Mutating a minibinder against a Bacillales hydrolase

Target hydrolase sequence: MKEISAGGVVYRRNGDALELLMIEDRYSKWTLAKGKKEPGETDEETALREIEEETGVRGRIIAKLETVHYRYFHPKHGDVDKEVHYYLVEARSDDVTPQLSEITKAVWLPVNKAWQLQKEEGYDNNRSVIWKALNRLGVQPS

Starting binder sequence: GLSEEELMQELKQDVQEFVYERLSKKTDDKEILYFMFEKTEELTNLVFSKYESVEEIYNNKLNEIIEAIIERVEELVEKEFQ

The predicted pose of the binder on its target:
Amino acid sequence: MKEISAGGVVYRRNGDALELLMIEDRYSKWTLAKGKKEPGETDEETALREIEEETGVRGRIIAKLETVHYRYFHPKHGDVDKEVHYYLVEARSDDVTPQLSEITKAVWLPVNKAWQLQKEEGYDNNRSVIWKALNRLGVQPS
Amino acid sequence: GLSEEELMQELKQDVQEFVYERLSKKTDDKEILYFMFEKTEELTNLVFSKYESVEEIYNNKLNEIIEAIIERVEELVEKEFQ
Repeated sequence: MKEISAGGVVYRRNGDALELLMIEDRYSKWTLAKGKKEPGETDEETALREIEEETGVRGRIIAKLETVHYRYFHPKHGDVDKEVHYYLVEARSDDVTPQLSEITKAVWLPVNKAWQLQKEEGYDNNRSVIWKALNRLGVQPS
Repeated sequence: GLSEEELMQELKQDVQEFVYERLSKKTDDKEILYFMFEKTEELTNLVFSKYESVEEIYNNKLNEIIEAIIERVEELVEKEFQ
């Protein structure tokens, strides 16, 4: 069984300040908005739709960052092959409305705080995705 | 929208899948994987039977509930397969 999902690192600029949209999922882990691809969607369409559904933020695709893969065996489904296509996304709206059926919080954080939060409370496989986003935005987290 | 009963069932299934997926990364032995799946289902059902609503579960910190289930499944695996 293959599952395809998409999502992204959403950023905004407030003057010289650069912020990332970080979400806390139902399992108290800090992560990126993402979700399953629907029939007829491109990966980019999936990413933008899921970001808006989960956080209320409308966005624009800037670049592909990474495809994250992982596999496991499920007694009912057989071998499961999951992949997530991550994009760099520019926010086109500011207001955040978390979809509480999927996540508990969504917040804009300065890039250094977002990076720290990901290292301390995030999923390991999101670390490279956020790093690539920061590199493409021209910043090095301290 | 969904009734409270339907919300509880959805969360229970989501937790069961999350727990199993995480346990499944620890071994390639299919006999152990089938056992883990069975015990994850049993324990998740038992734990969720103690709560009346999704809100009550979140108030008791879902991540701590998940870690307790994982630890218990790991104990059962060690006992069964040494």

All structures described here, and all gains, losses and ties in binding, are computed rather than measured.

1. Problem: I need a binder at least as good as the starting design. Does the K25T/Y58T variant clear that bar? Solution: No, it is predicted to fall short. In the starting binder, K25 on helix 1 only grazes target Y70, while loop residue Y58 rests against target R26. The variant cannot be placed reliably on the target. Threonine lacks the broad ring that tyrosine can lay against an arginine, which may explain the loss, although the two mutations are not tested apart.

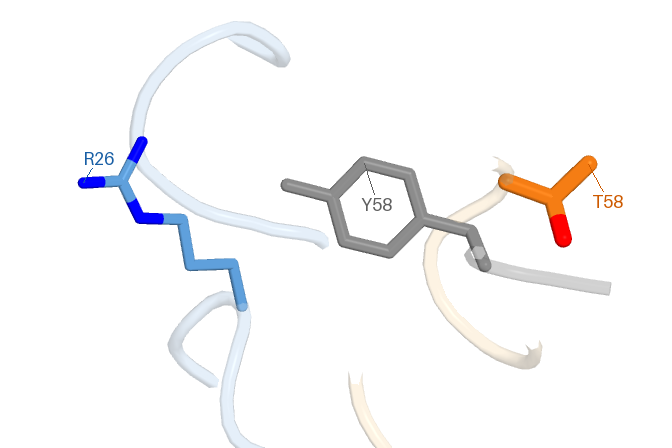
Binder mutation Y58T beside target R26, with the old side chain in gray, the new one in orange and the target in blue. Here and below, any dashes link polar atoms that lie close in one sampled model; the text goes by what most predictions agree on, which may be fewer bonds.

2. Problem: What's the binding outcome of L11W/Y34L/L62I? Solution: A large predicted reduction, with no dependable bound structure. Beforehand, binder L11 on helix 1 brushes target R26, binder Y34 on helix 2 lies against target F73 and P75, and binder L62 on helix 3 meets target R26 and Y27. Aromatic rings pair well with phenylalanine and proline, so losing Y34 could matter, but so could the bulky tryptophan or the differently branched isoleucine.

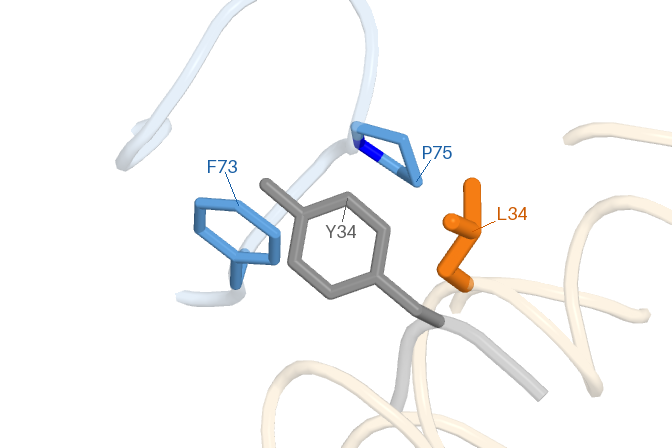
Binder mutation Y34L with target F73 and P75.

3. Problem: Could D14Y/N63V/I66R cost the binder some of its grip on the target? Solution: Yes, the predicted grip loosens sharply. Binder D14 on helix 1 starts in a salt bridge with target R26. On helix 3, binder N63 and I66 both contact target Y27, and N63 also reaches target S28. The variant's placement is uncertain, but removing an acid and adding a base near a target arginine plausibly spoils the charge match.

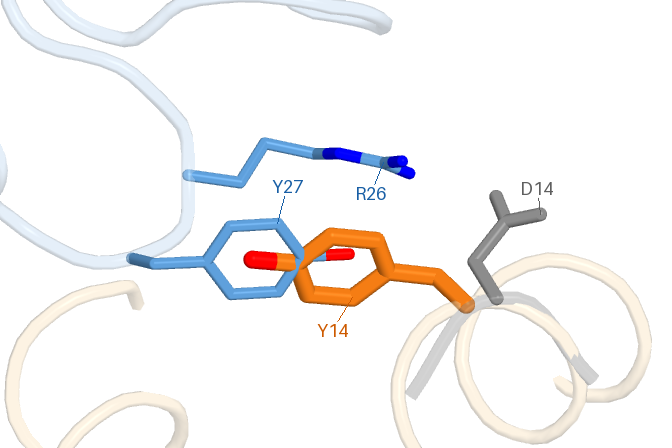
Binder mutation D14Y with target R26 and Y27, the variant superimposed on the earlier design's pose.

4. Problem: Does F18N/S24A at least match the running best? Solution: No, its predicted binding is weaker, and no clear binding position emerges. Both original helix 1 residues sit against target tyrosines, F18 against Y27 and S24 against Y72. Alanine removes only a hydroxyl, whereas asparagine replaces a hydrophobic ring with a small polar amide, so F18N seems the likelier cause.

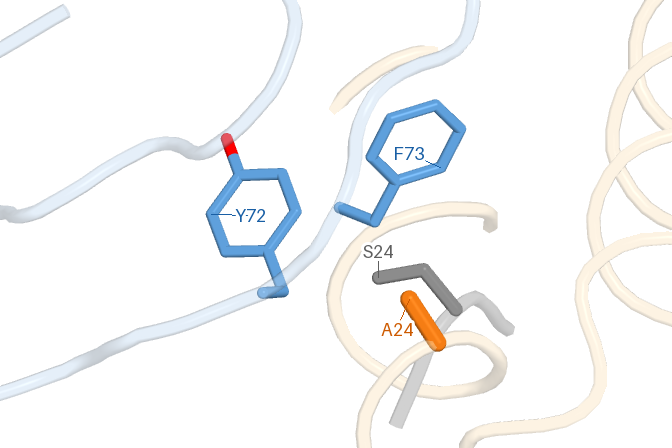
Binder mutation S24A with target Y72 and F73.

5. Problem: What does Y58D/I66M do to binding? Solution: It brings a large predicted reduction. Binder Y58 originally leans on target R26, and binder I66 on target Y27. Aspartate might seem a natural partner for arginine, but it gives up the ring's surface, and methionine is more flexible than isoleucine. With no trustworthy model of the new complex, either could be responsible.

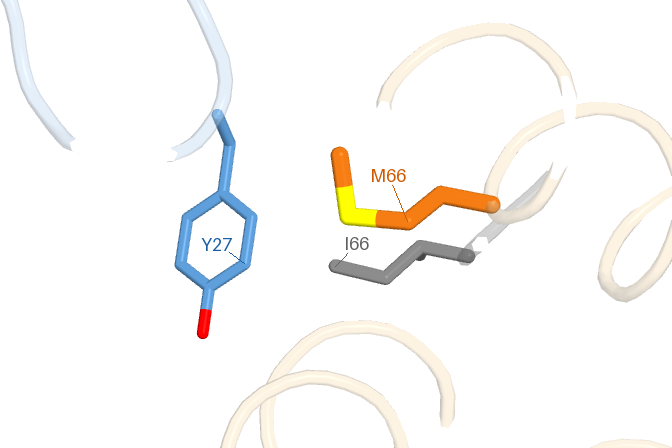
Binder mutation I66M beside target Y27.

6. Problem: Could S24A/K25T weaken the binder's hold? Solution: No, the modelled hold tightens. On helix 1, binder A24 keeps serine's contact with target Y72, while position 25 trades a faint contact with target Y70 for faint ones with target R71 and Y72. Binder F18 also gains a contact with target Y123. A small, nonpolar, helix-favoring alanine may suit the neighboring ring, and dropping lysine removes a positive charge near R71. Both mutations are carried forward and share the credit.

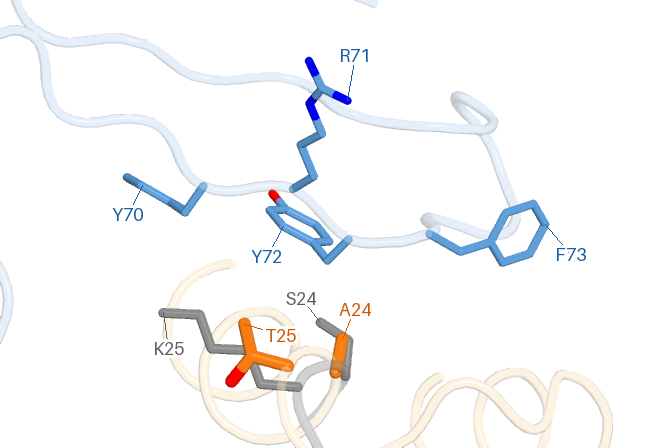
Binder mutations S24A/K25T with target Y70, R71, Y72 and F73.

7. Problem: I need a binder no worse than the new running best. Does L33A/N59P qualify? Solution: Yes, and it is predicted to surpass it. Binder position 33 on helix 2 still meets target F73 after shrinking to alanine, so leucine's bulk appears unnecessary. Binder N59 has no lasting target contact, whereas P59 just reaches target T104. Proline often fits well at the beginning of a helix and may steady helix 3, though these small contact changes do not settle the cause. Both mutations are kept.

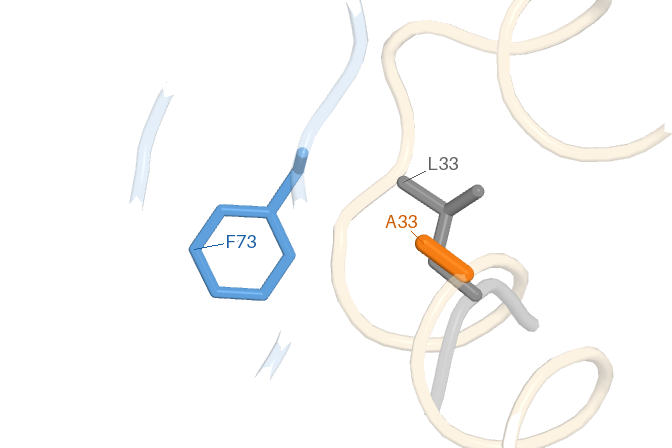
Binder mutation L33A beside target F73.

8. Problem: What's the binding outcome of A24L/Y34L/F37Y? Solution: A steep predicted drop, leaving the bound arrangement unresolved. In the running best, binder A24 touches target Y72, binder Y34 covers target F73 and P75, and binder F37 on helix 2 lies along target H74, P75 and K76. All three mutations thus alter the fit to one stretch of the target. Leucine may crowd position 24 or replace the ring at 34 poorly, but the effects cannot be separated.

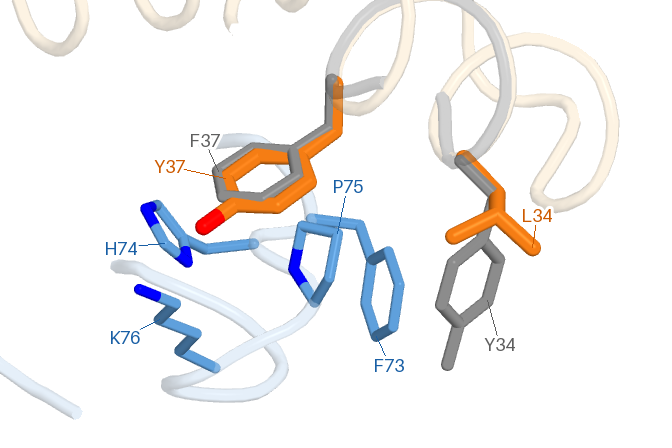
Binder mutations Y34L/F37Y with target F73, H74, P75 and K76, the variant superimposed on the earlier design's pose.

9. Problem: Could F18N/F37Y cost the binder some grip? Solution: Yes, the computed grip is much looser. Binder F18 contacts target Y27 and Y123, but N18 retains only Y27. Binder Y37 stays against target H74 and P75 while losing K76. F18N has now appeared in two weaker variants, which suggests that these target tyrosines prefer a large hydrophobic partner, though neither variant isolates it.

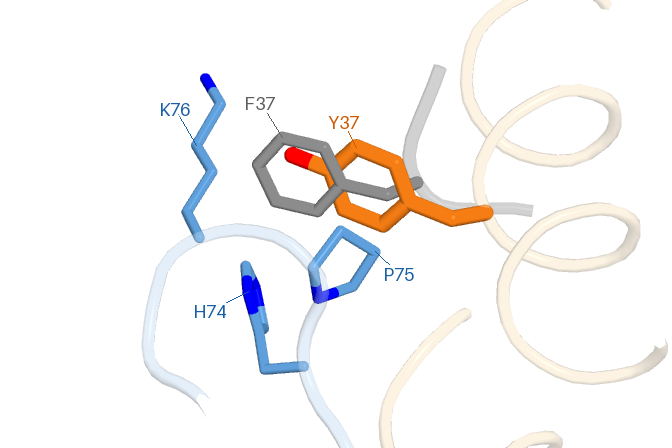
Binder mutation F37Y with target H74, P75 and K76.

10. Problem: Does D14L/F18L clear the bar set by the running best? Solution: No, it is predicted to fall far short. Binder position 14 exchanges its salt bridge with target R26 for contact with target Y27. Binder L18 merely skims Y27 and no longer reaches target Y123. Elsewhere, binder E21 loses its hydrogen bond and packing with target Y70, and binder I66 parts from Y27. Hydrophobicity alone seems a poor substitute for a charge pair and an aromatic ring.

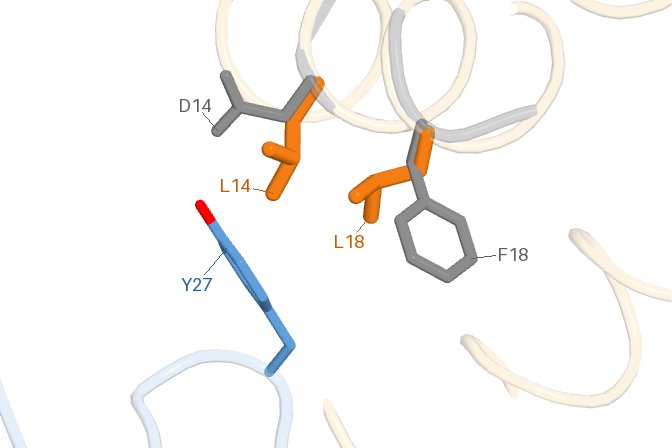
Binder mutations D14L/F18L with target Y27, the old binder superimposed on the new pose.

11. Problem: How does binding respond to L11V/L62H? Solution: With a large predicted reduction. Binder V11 loses leucine's light touch on target R26. Binder H62 keeps the contact with target Y27, adds one with R26 and hydrogen bonds to that arginine's backbone. Binder N63 gains hydrogen bonds to target S28 and the Y27 backbone, but binder E21 loses its hold on target Y70. The new bonds may not repay that loss and the cost of stripping water from polar groups.

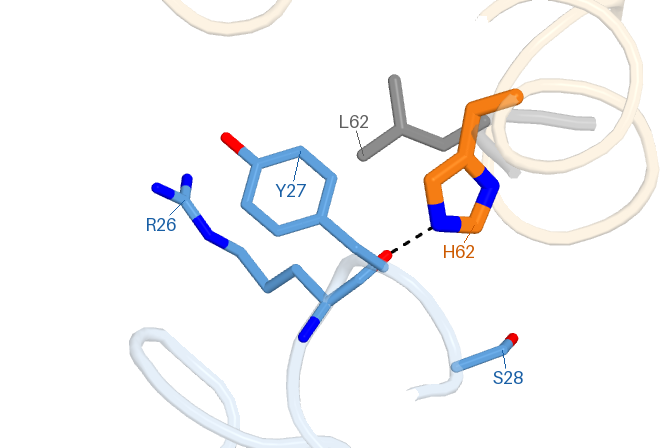
Binder mutation L62H with target R26, Y27 and S28.

12. Problem: Might F18G/F37N loosen the binder's grip? Solution: Yes, severely, according to the prediction. Binder G18 keeps only a trace of contact with target Y27 and none with Y123, and binder N37 lets go of target H74, P75 and K76. The binder shifts: its E17 loses a hydrogen bond to target H74, and its Y20 loses both contact with target Y72 and a hydrogen bond to the target F73 backbone. Together, the two phenylalanines appear to hold the wider interface in register.

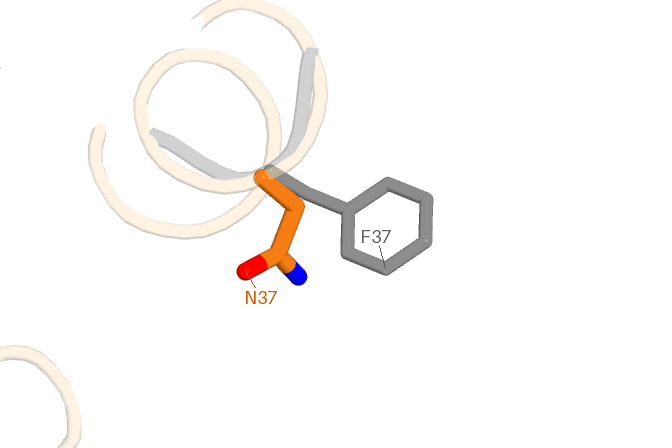
Binder mutation F37N, with the old binder superimposed on the new pose and no target residue near enough to draw.

13. Problem: I need a binder at least as good as the running best. Does Y20F/T44V/E55S deliver? Solution: Yes, it is predicted to do better. Binder F20 on helix 1 nestles against target Y72, F73, H74 and P75 as tyrosine did, but without the hydrogen bond to the F73 backbone, so the ring seems to be what counts. Binder positions 44, on helix 2, and 55, in a loop, have no persistent target contact before or after. The contacts do not explain the gain. All three mutations are carried forward.

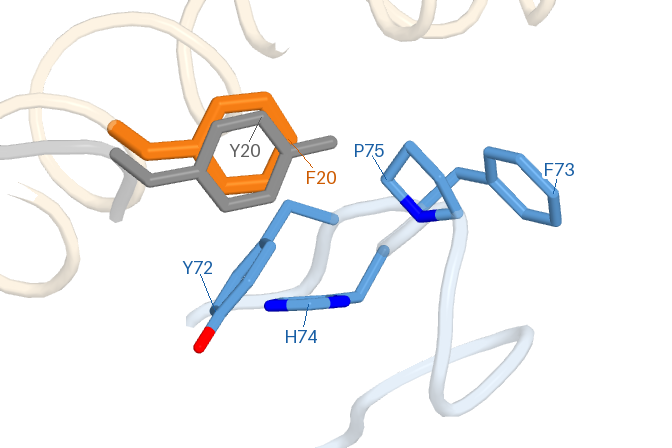
Binder mutation Y20F with target Y72, F73, H74 and P75.

14. Problem: What's the binding outcome of F37Y/E56Q? Solution: No meaningful shift is predicted, and the running best stays. Binder Y37 meets target H74, P75 and K76 just as phenylalanine does, and binder loop position 56 makes no steady contact either way. The extra hydroxyl seems tolerated, hinting that the earlier losses involving F37Y owe more to the accompanying mutations.

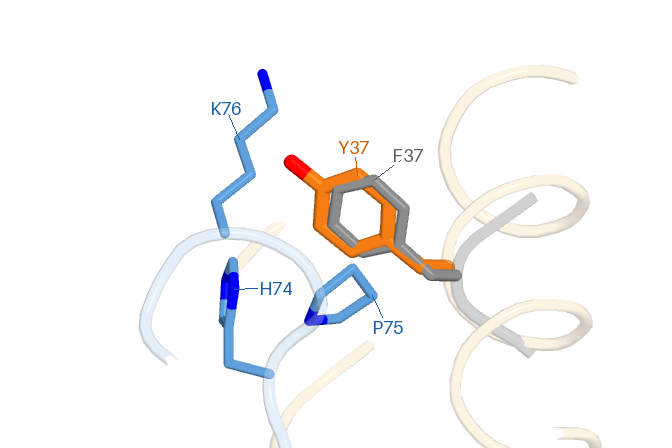
Binder mutation F37Y beside target H74, P75 and K76.

15. Problem: Could A24L/L62V cost the binder some of its hold? Solution: Yes, the predicted hold weakens greatly. Binder L24 keeps target Y72 and adds target H74, and binder V62 still touches target Y27. However, binder F20 loses target Y72 and P75, and binder A33 loses target F73. The larger residue at 24 may wedge its neighbors away from the target, though shortening position 62 could also contribute.

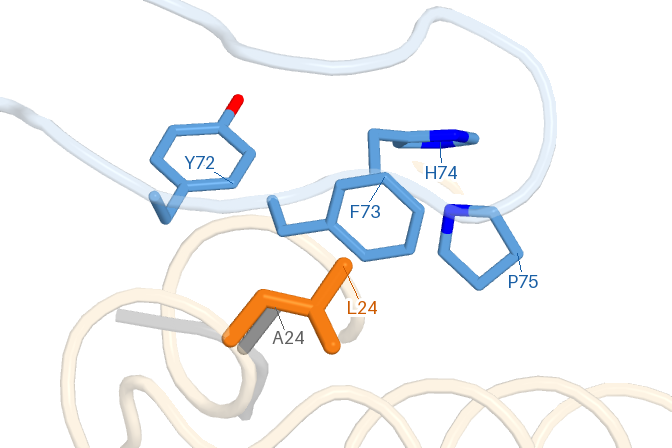
Binder mutation A24L with target Y72, F73, H74 and P75.

16. Problem: Does E21L/I66K measure up to the running best? Solution: No, it falls far short in the prediction and has no reliable docked position. Binder E21 on helix 1 lies against target Y70 and Y72 and forms a salt bridge with target K82, which leucine cannot do. Lysine brings a charge to the spot where binder I66 offers target Y27 a nonpolar surface. Either mismatch could account for the loss.

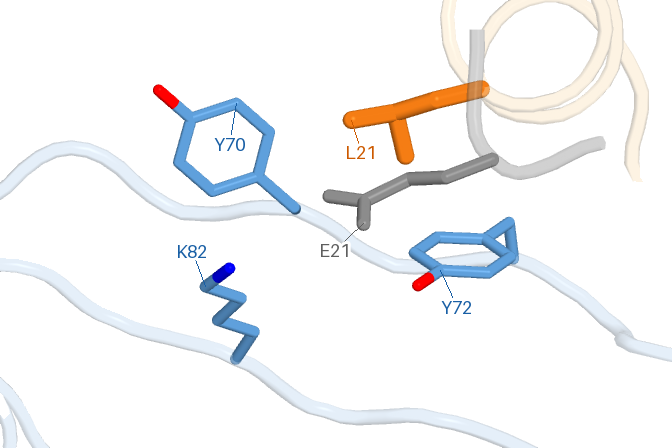
Binder mutation E21L with target Y70, Y72 and K82.

The best design overall is variant 13, which carries Y20F/S24A/K25T/L33A/T44V/E55S/N59P. It is predicted to bind far better than the starting design, and its interface is modelled with confidence.

Final binder sequence: GLSEEELMQELKQDVQEFVFERLATKTDDKEIAYFMFEKTEELVNLVFSKYESVSEIYPNKLNEIIEAIIERVEELVEKEFQ

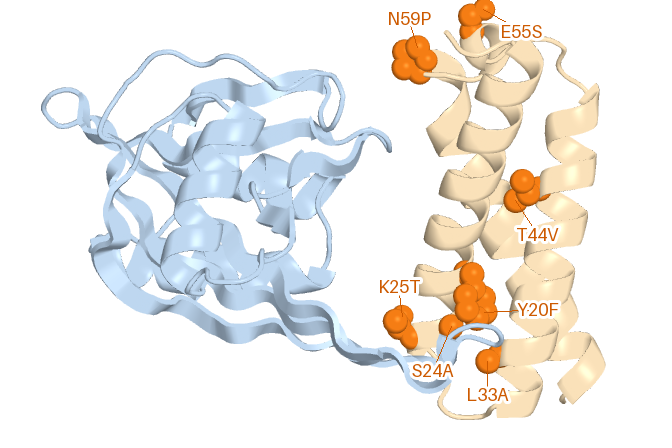
The whole final complex, with the target in pale blue, the binder in pale orange and the side chains that differ from the start as orange spheres.

What does this target want from a binder? The predictions favor aromatic and nonpolar side chains against two patches. Along target Y72 to K76, they favor rings at binder positions 20, 34 and 37, with phenylalanine or tyrosine acceptable at 37, beside the small residues A24, T25 and A33. Around target R26 and Y27, they favor binder F18, which also reaches target Y123, supported by the ring of binder Y58 and the aliphatic L62 and I66. The favored design also keeps three acidic contacts: binder D14 with target R26, binder E17 with target H74 and binder E21 with target K82.

The predictions argue against removing the rings at binder positions 18, 34, 37 and 58, enlarging 24 to leucine, replacing the acids at 14 and 21 with hydrophobic residues, or putting histidine at 62 or a positive charge at 66. Because every variant combines mutations, each single-position preference is an inference. Overall, the predictions favor preserving the close fit of the rings and the charge pairs over adding hydrogen bonds.